# Editing a minibinder against the translation machinery-associated protein 16 homolog

The target is translation machinery-associated protein 16 homolog, possibly a single domain of it.

Target sequence: MGNLKKNLEKLKHPNSRKTMTLAKKLKKSEKKDQSKLGTHIKQNLIGEKIMWFKERIPEECEVFDKEQTLKLIESYLSRFDEELEQIALKNSIGQRKNRQHASREDVINMTRKKEQDEFETCGIEIPDLMDPQQMNVLRNWNGELRFLQHFKLKRFTKKILM

Starting binder: SEEAEEEIRRMLRAFVDFVKQLYELVVRQTKDASPEERAAIYLFGIIQLRDWYENMMRGIEEALEESQ

Here is the predicted structure of the unmutated complex.
Amino acid sequence: MGNLKKNLEKLKHPNSRKTMTLAKKLKKSEKKDQSKLGTHIKQNLIGEKIMWFKERIPEECEVFDKEQTLKLIESYLSRFDEELEQIALKNSIGQRKNRQHASREDVINMTRKKEQDEFETCGIEIPDLMDPQQMNVLRNWNGELRFLQHFKLKRFTKKILM
Amino acid sequence: SEEAEEEIRRMLRAFVDFVKQLYELVVRQTKDASPEERAAIYLFGIIQLRDWYENMMRGIEEALEESQ
């Protein structure tokens, strides 16, 4: 990155065809690197969500209906309840509140509110539990992020599932 | 349509409320935090904002495609 930039700047003709071509290649390279990092972070977050659902679908169920889908989503949205109970228990026993527990509680509460609000407005994207093909993709997924492209995530809102 | 406009308005209100609550969380948690803790809190906030914004945009785009 640094040496490439210095060499481009040494060309010292900002409007020449050669300079413009090199500048475009440099900008494209920087955009690629940034996009690649953002994609990896996004893939990890999606992968954690999909794995949560994979671990909780029954082997015998070919597809979910609306009621089953709603119940599983509501379970997902409340997945932090046990951790919140542990934090509350420690506080009620007279253990001093430390920054790590207070910070974690704030993050959990913010995340729960965000996800609930999304589900009630724009929706959440999860594997299509109502499609037999996508259920098979989910059951056979080994957790490797490179295979996420096999999922056709579907948007579910509370309104759609009621 | 009137119904679609109301849904968009609800999305925007929820997003604005979230931004306000997130700002308050960030201020509260960075006040006595170490530099490493502050960096983690800022990153959490940016990721949450980006994630909701992108989700909202995809949702609007899907709604527009279905109306065609």
């Amino acid at each position: 990155m640094g040496n490439l930039k210095k060499n481009l700047e040494k060309l010292k003709h900002p409007n020449s065809r050669k300079t413009m071509t090199l500048a475009k290649k440099l900008k494209k390279s920087e955009k690629k690197d940034q996009s690649k990092l953002g994609t990896h972070i996004k893939q990890n977050l999606i992968g954690e969500k999909i794995m949560w659902f994979k671990e909780r679908i029954p082997e015998e169920c070919e597809v979910f209906d609306k009621e089953q889908t709603l119940k599983l989503i509501e379970s997902y949205l409340s997945r932090f309840d046990e951790e919140l109970e542990q934090i509350a228990l420690k506080n009620s026993i007279g253990q001093r509140k430390n920054r790590q527990h207070a910070s974690r509680e704030d993050v959990i509460n913010m995340t729960r509110k965000k996800e609930q609000d999304e589900f009630e407005t724009c929706g959440i994207e999860i594997p299509d539990l109502m499609d037999p093909q996508q259920m098979n993709v989910l059951r056979n997924w080994n957790g490797e992020l490179r295979f996420l492209q096999h999922f056709k995530l579907k948007r579910f809102t509370k309104k759609i599932l009621m | 349509s009137e119904e679609a406009e109301e849904e968009i308005r609800r999305m925007l209100r929820a997003f604005v409320d979230f931004v306000k609550q997130l700002y308050e969380l960030v201020v509260r948690q960075t006040k006595d935090a170490s530099p490493e803790e502050r960096a983690a809190i800022y990153l959490f906030g940016i990721i949450q904002l980006r994630d909701w914004y992108e989700n909202m945009m995809r949702g609007i785009e899907e709604a527009l495609e279905e109306s065609q």

The binder has 68 residues and meets the target with two helices. Its first helix and the start of its second lie along a target helix carrying Ser103, Asp106, Val107, Met110, Lys114 and Glu118. The second continues toward the target's Cys122 and Gly123, in a loop, and Glu125 and Arg155, on strands.

All structures and effects here are computed by modelling the interface, and none is measured. Each design is compared with the parent, the best design so far, and edits carry forward only when they improve on it. Edited residues always belong to the binder.

## 1. Met11Arg + Leu25Met + Trp52Tyr

Met11 rests on target Thr121 and Cys122, Leu25 on Asp106 and Met110, and Trp52 on Lys114, Asp117 and Glu118. The edits leave the predicted hold much looser. The binder shifts, Arg11 loses target Cys122, Met25 adds Val107, and Tyr52 hydrogen-bonds to Asp117 but leaves Glu118. Replacing greasy methionine with a charge may be costly, though no edit is isolated.

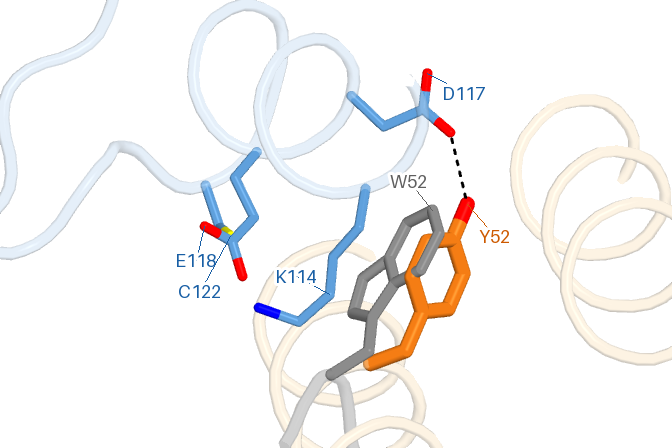
Trp52Tyr near target Lys114, Asp117 and Glu118, with the old side chain gray, the new one orange and target residues blue. Here and below, any dashes link polar atoms that lie close in one sampled model; the description keeps to bonds found in a majority of the models.

## 2. Arg28Ala

Arg28, in the first helix, forms a salt bridge with target Asp106. The variant is predicted to bind worse. Alanine makes no lasting contact, and the binder's Gln29 and Glu37 lose interactions with target Ser103 and Arg99. The bridge probably steadies this whole end of the interface.

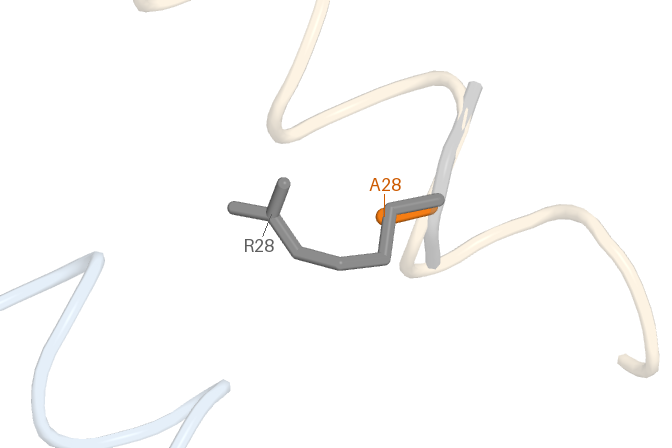
Arg28Ala, with the old binder laid onto the new pose and no target residue near enough to draw.

## 3. Gln29Arg

Next door, Gln29 hydrogen-bonds to target Ser103 and Asp106. In the model, this edit seems to help binding. Arg29 lies against target Ala102 and Ser103 and forms a salt bridge with Asp106. A long, positive side chain likely suits this acidic spot better than a neutral amide. This design becomes the parent.

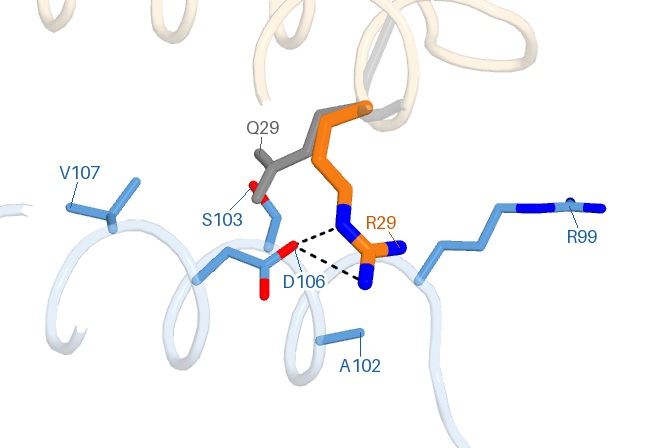
Gln29Arg beside target Ala102, Ser103 and Asp106.

## 4. Asp51Arg

Asp51, in the second helix, pairs with target Lys114 while sitting near the like-charged Glu118. The edit leaves the computed hold far looser. The model cannot place the binder reliably, so new contacts are unknown. Facing Lys114 with a bulky positive group plausibly outweighs any relief near Glu118.

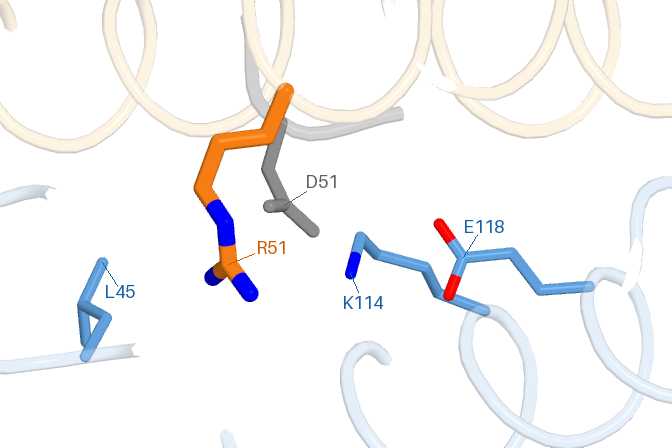
Asp51Arg near target Leu45, Lys114 and Glu118.

## 5. Gln21Gly + Arg58Glu + Glu62Trp

Gln21 touches target Met110 and Lys113, while Arg58 and Glu62 form salt bridges with target Glu125 and Arg155, respectively. The variant is expected to bind much worse, and its placement is uncertain. Both original charge pairs are removed and glycine tends to weaken helices, so several causes are possible.

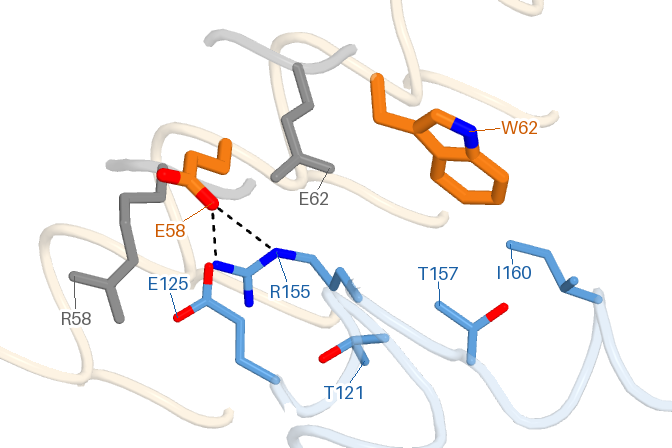
Arg58Glu + Glu62Trp near target Glu125 and Arg155.

## 6. Asp17Glu + Asp32Ser + Arg58Ala

Asp17 and Asp32 only graze target Lys113 and Arg99, while Arg58 pairs with target Glu125. The prediction suggests a large loss of binding. Glu17 and Ser32 find no stable partner, Ala58 just brushes target Arg155, and the binder's Asn55 loses its bond to the target's Gly123 backbone. Arg58 had the most to lose, making its removal the leading suspect.

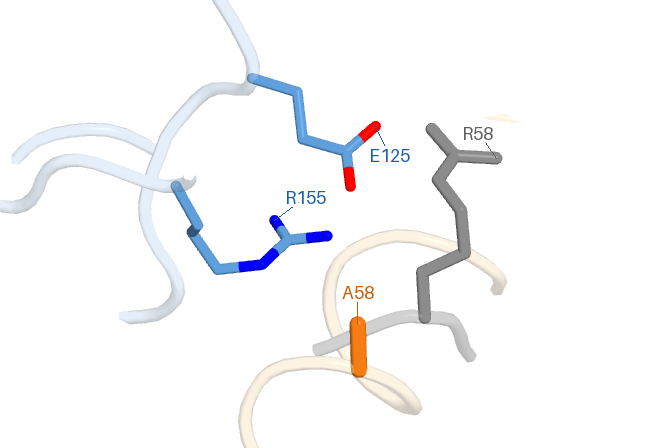
Arg58Ala beside target Glu125 and Arg155.

## 7. Arg29Asp + Glu37Ser + Asp51Tyr

Arg29 pairs with target Asp106 and Asp51 with target Lys114; Glu37 has no persistent contact in this parent. These edits leave the modelled grip far weaker. No dependable arrangement emerges. Removing the charge pairs and putting an acid near target Asp106 could each contribute.

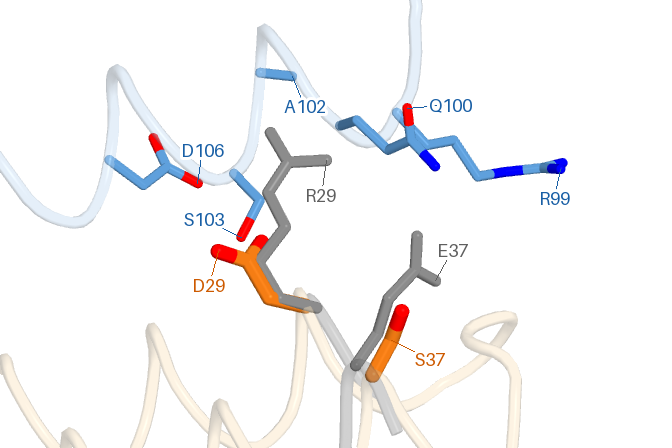
Arg29Asp + Glu37Ser, with the variant laid onto the parent's pose near target Arg99, Ser103 and Asp106.

## 8. Arg29Asp + Phe44Trp + Trp52Gln

Arg29 pairs with target Asp106, Phe44 covers Val107 and Met110, and Trp52 lies over Lys114, Asp117 and Glu118. The variant binds much worse, by prediction. The binder moves: Asp29 hydrogen-bonds to target Ser103, Trp44 adds Leu45, and Gln52 keeps only Lys114. The extra hydrophobic contact apparently cannot offset the lost salt bridge and aromatic surface.

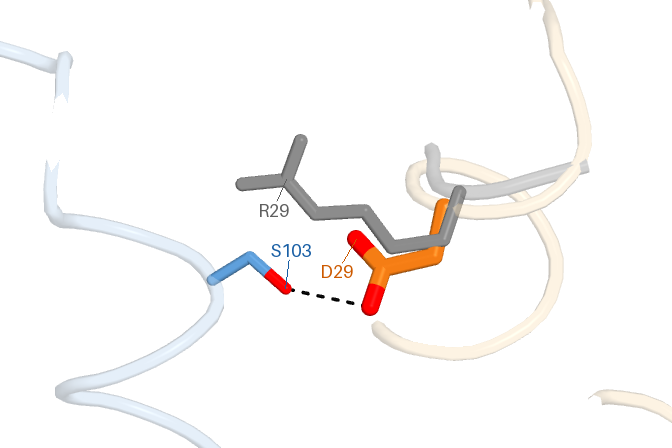
Arg29Asp beside target Ser103, with the old binder laid onto the new pose.

## 9. Asn55His

Asn55, in the second helix, touches target Cys122 and hydrogen-bonds to Glu118, Arg155 and the Gly123 backbone. The edit seems to hurt computed binding severely. His55 keeps the bond to target Glu118 and touches Glu125, but loses the other partners. Its ring probably cannot reproduce the geometry of a compact amide that both donates and accepts hydrogen bonds.

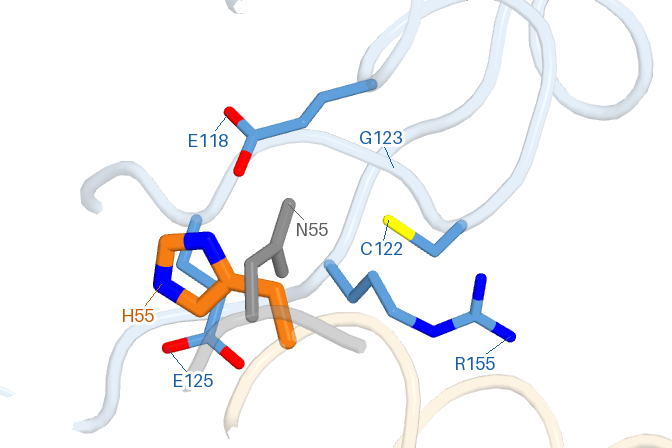
Asn55His among target Glu118, Gly123, Glu125 and Arg155.

## 10. Gln21Tyr + Leu22Tyr + Gln48Leu

Gln21 touches target Met110 and Lys113, Leu22 skims Met110, and Gln48 leans on Lys114. The edits leave the predicted hold much looser. The model settles on no trustworthy complex. Adjacent tyrosines might crowd target Met110, but there are no contacts to confirm it.

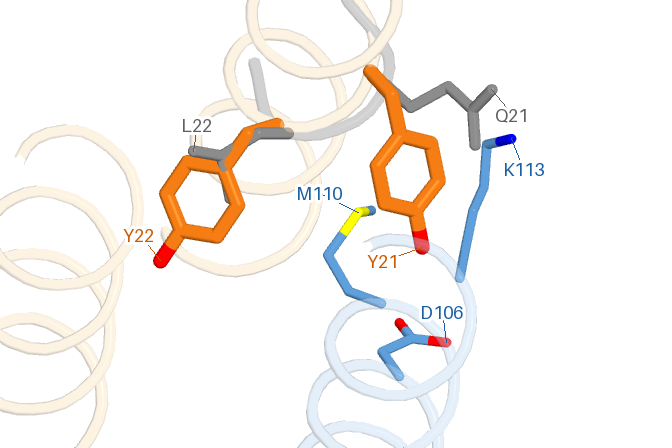
Gln21Tyr + Leu22Tyr, with the variant laid onto the parent's pose near target Asp106, Met110 and Lys113.

## 11. Phe18Trp + Arg29Asp + Arg58Glu

Phe18 lies against target Met110 and Lys114, while Arg29 and Arg58 pair with target Asp106 and Glu125. The variant is predicted to bind far worse. In a shifted complex, Trp18 adds target Lys113 and a hydrogen bond to the Met110 backbone. Asp29 and Glu58 now face acids, and that repulsion likely dominates, although Glu58 gains a bridge to target Arg155.

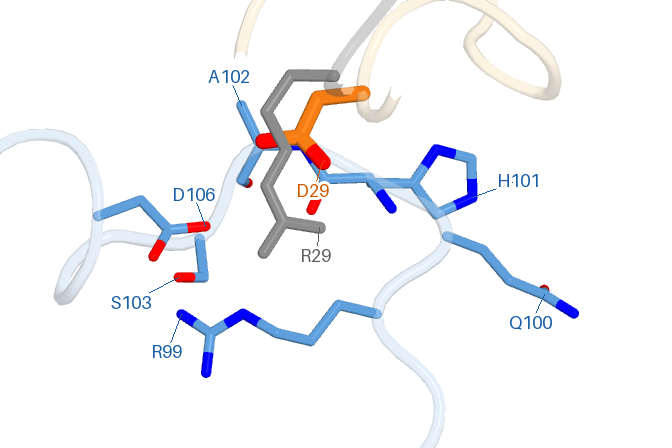
Arg29Asp near target Ala102, Ser103 and Asp106.

## 12. Gln48Tyr

Gln48, midway along the second helix, leans on target Lys114. Modelling suggests the edit hurts binding. Tyr48 adds target Met110 and Thr111, hydrogen-bonding to the latter, while the binder's Gln21 loses Met110. These contacts do not readily explain the decline: touching more of the target need not mean fitting better.

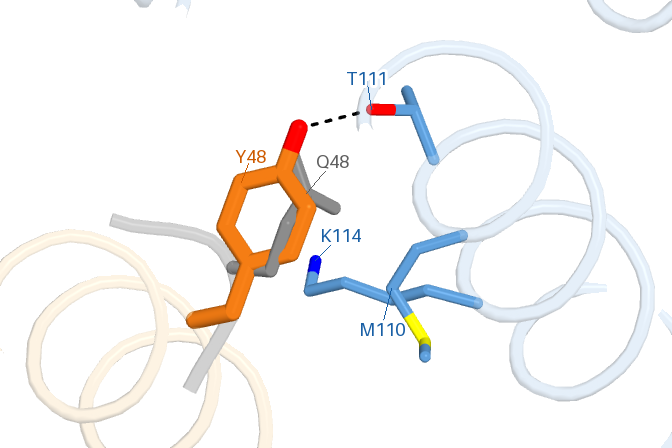
Gln48Tyr against target Met110, Thr111 and Lys114.

## 13. Trp52Phe

Trp52 spans target Lys114, Asp117 and Glu118. The edit leaves the predicted hold tighter. Phe52 keeps Lys114 and Glu118 but releases Asp117. A smaller nonpolar ring may sit more comfortably on the carbon stems of those side chains. Tyr52 and Gln52 both lost Glu118, though other edits accompanied them. This design becomes the parent.

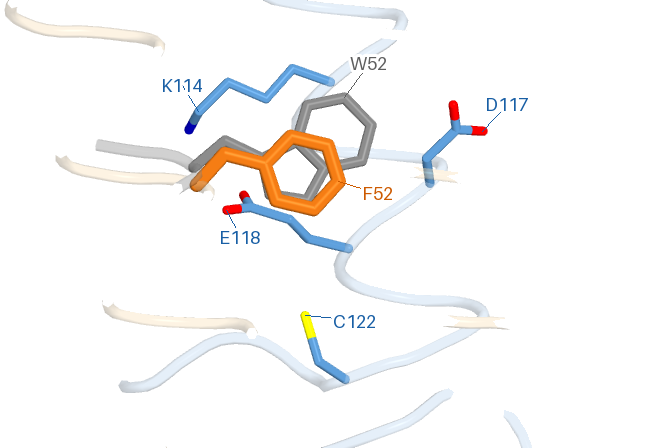
Trp52Phe beside target Lys114, Asp117 and Glu118.

## 14. Ala33Gln + Glu37Met + Gly59Tyr

Ala33, in the binder's loop, grazes target Arg99, with which Glu37 pairs in this parent. Gly59 skims target Cys122 and Arg155. The variant is expected to bind worse. Gln33 hydrogen-bonds to target Ser103 and Tyr59 presses on Cys122 and Arg155, but Met37 disengages. The binder shifts and Arg28 loses target Asp106, so lost charge pairs may outweigh the gains.

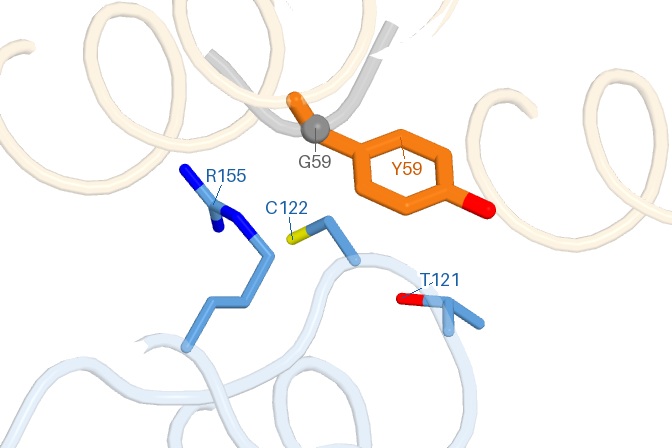
Gly59Tyr near target Thr121, Cys122 and Arg155.

## 15. Ala14Val

Ala14, in the first helix, makes only glancing contact with target Asp117 and Thr121. The edit seems neutral for predicted binding. Val14 meets both more fully, but gains elsewhere come with losses, including the bridge from the binder's Glu7 to target Lys159. The changes may simply cancel, and Ala14 stays.

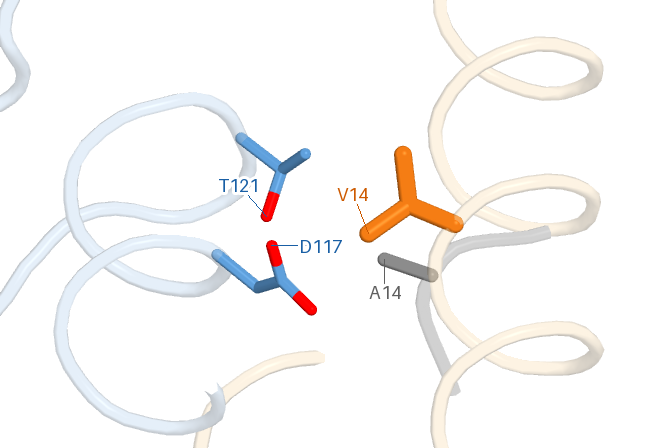
Ala14Val beside target Asp117 and Thr121.

## 16. Asn55Ser

Asn55 links target Glu118, Arg155 and the Gly123 backbone. The edit leaves the computed hold looser. Ser55 bonds only to Glu118, probably being too short to span the site. Histidine lost the same links, which suggests that asparagine's exact reach and shape matter.

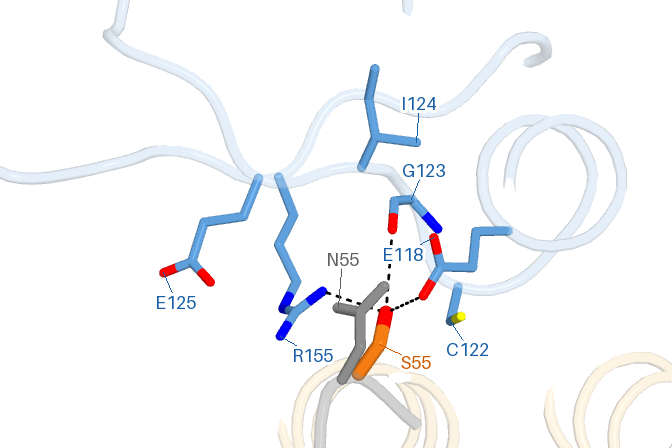
Asn55Ser among target Glu118, Gly123 and Arg155.

## 17. Glu3Lys + Phe18Trp + Arg50Gln

Glu3 has no lasting contact in this parent, Phe18 lies against target Met110 and Lys114, and Arg50 grazes target Gly38. The variant is predicted to bind better. Trp18 adds target Lys113 and a hydrogen bond to the Met110 backbone, which phenylalanine's ring cannot donate. Lys3 stays free and Gln50 brushes target Lys42.

Trp18 is a plausible contributor, its benefit perhaps masked by the charge reversals in design 11. Removing a positive charge near target Lys42 could also help, and no edit is isolated. All three enter the new parent.

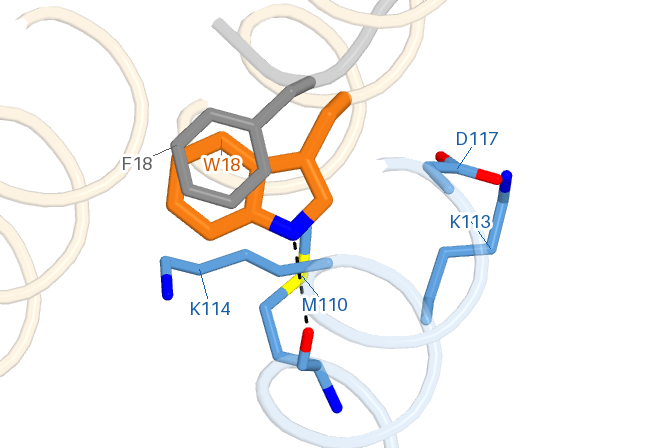
Phe18Trp against target Met110, Lys113 and Lys114.

## 18. Gly59Gln

Gly59, late in the second helix, skims target Cys122 and Arg155. In the model, the edit seems to hurt binding. Gln59 presses on both, while the binder's distant Glu37 loses target Arg99. As with Tyr59, added bulk may disturb how the helix sits, although the local contacts show no obvious fault.

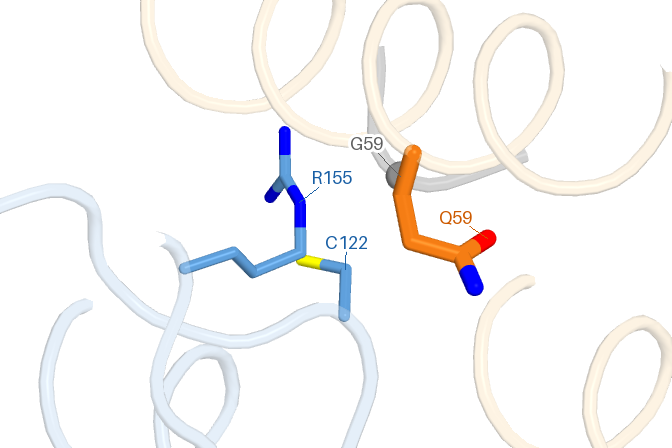
Gly59Gln beside target Cys122 and Arg155.

## 19. Gln50His + Asp51Asn + Glu62Leu

Gln50 brushes target Lys42, while Asp51 and Glu62 pair with target Lys114 and Arg155. The edits leave the predicted hold far looser. His50 has no stable partner, Asn51 only hydrogen-bonds to target Lys114, and Leu62 scarcely reaches Arg155. The binder's Asn55 also loses its bonds to target Gly123 and Arg155. Neutralizing the acids is the likely cost, though their shares cannot be separated.

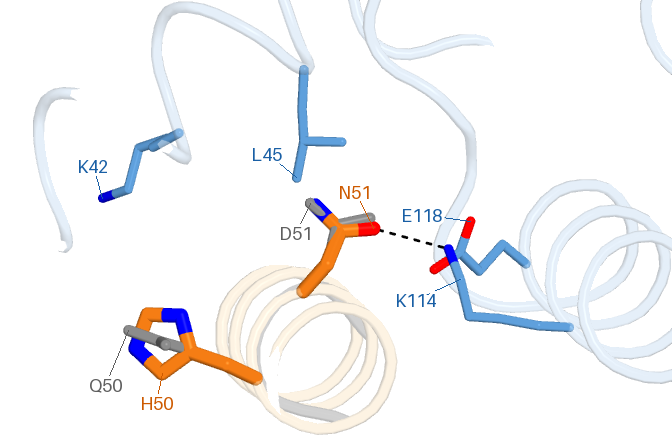
Gln50His + Asp51Asn near target Lys42, Lys114 and Glu118.

## The final design

Design 17 is the overall best, carrying Glu3Lys + Phe18Trp + Gln29Arg + Arg50Gln + Trp52Phe. It is predicted to bind far better than the starting binder, with a confidently modelled interface.

Final binder: SEKAEEEIRRMLRAFVDWVKQLYELVVRRTKDASPEERAAIYLFGIIQLQDFYENMMRGIEEALEESQ

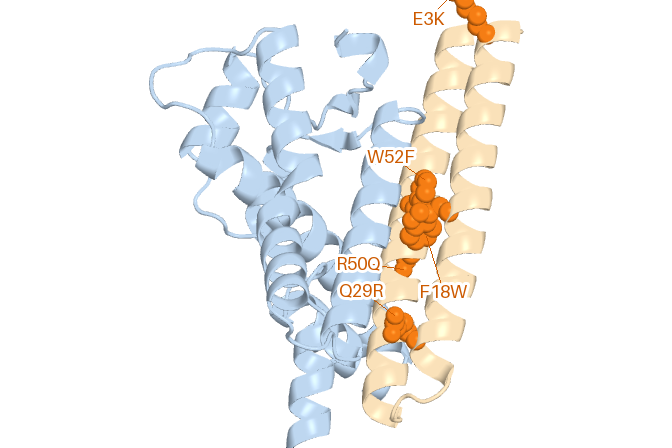
The final complex, with the target pale blue, the binder pale orange and side chains that differ from the start as orange spheres.

## What this target wants from a binder

The predictions favor matched charges along the interface: binder arginines at 28 and 29 for target Asp106, and aspartate at 51 for target Lys114. They also favor keeping the binder's Arg58 and Glu62 opposite target Glu125 and Arg155, though these were only edited in combinations. The binder's Asn55 suits the polar site formed by target Glu118, Gly123 and Arg155 better than either replacement.

Nonpolar side chains fill out the modelled interface. The binder's Leu22, Leu25 and Phe44 gather around target Met110, and its Met11 covers target Thr121 and Cys122. Phenylalanine is preferred over tryptophan at binder position 52, while tryptophan at 18 has less direct support.

The predictions argue against reversing or neutralizing the paired charges, replacing Asn55, or adding bulk at binder positions 48 and 59, where extra contact comes with weaker computed binding.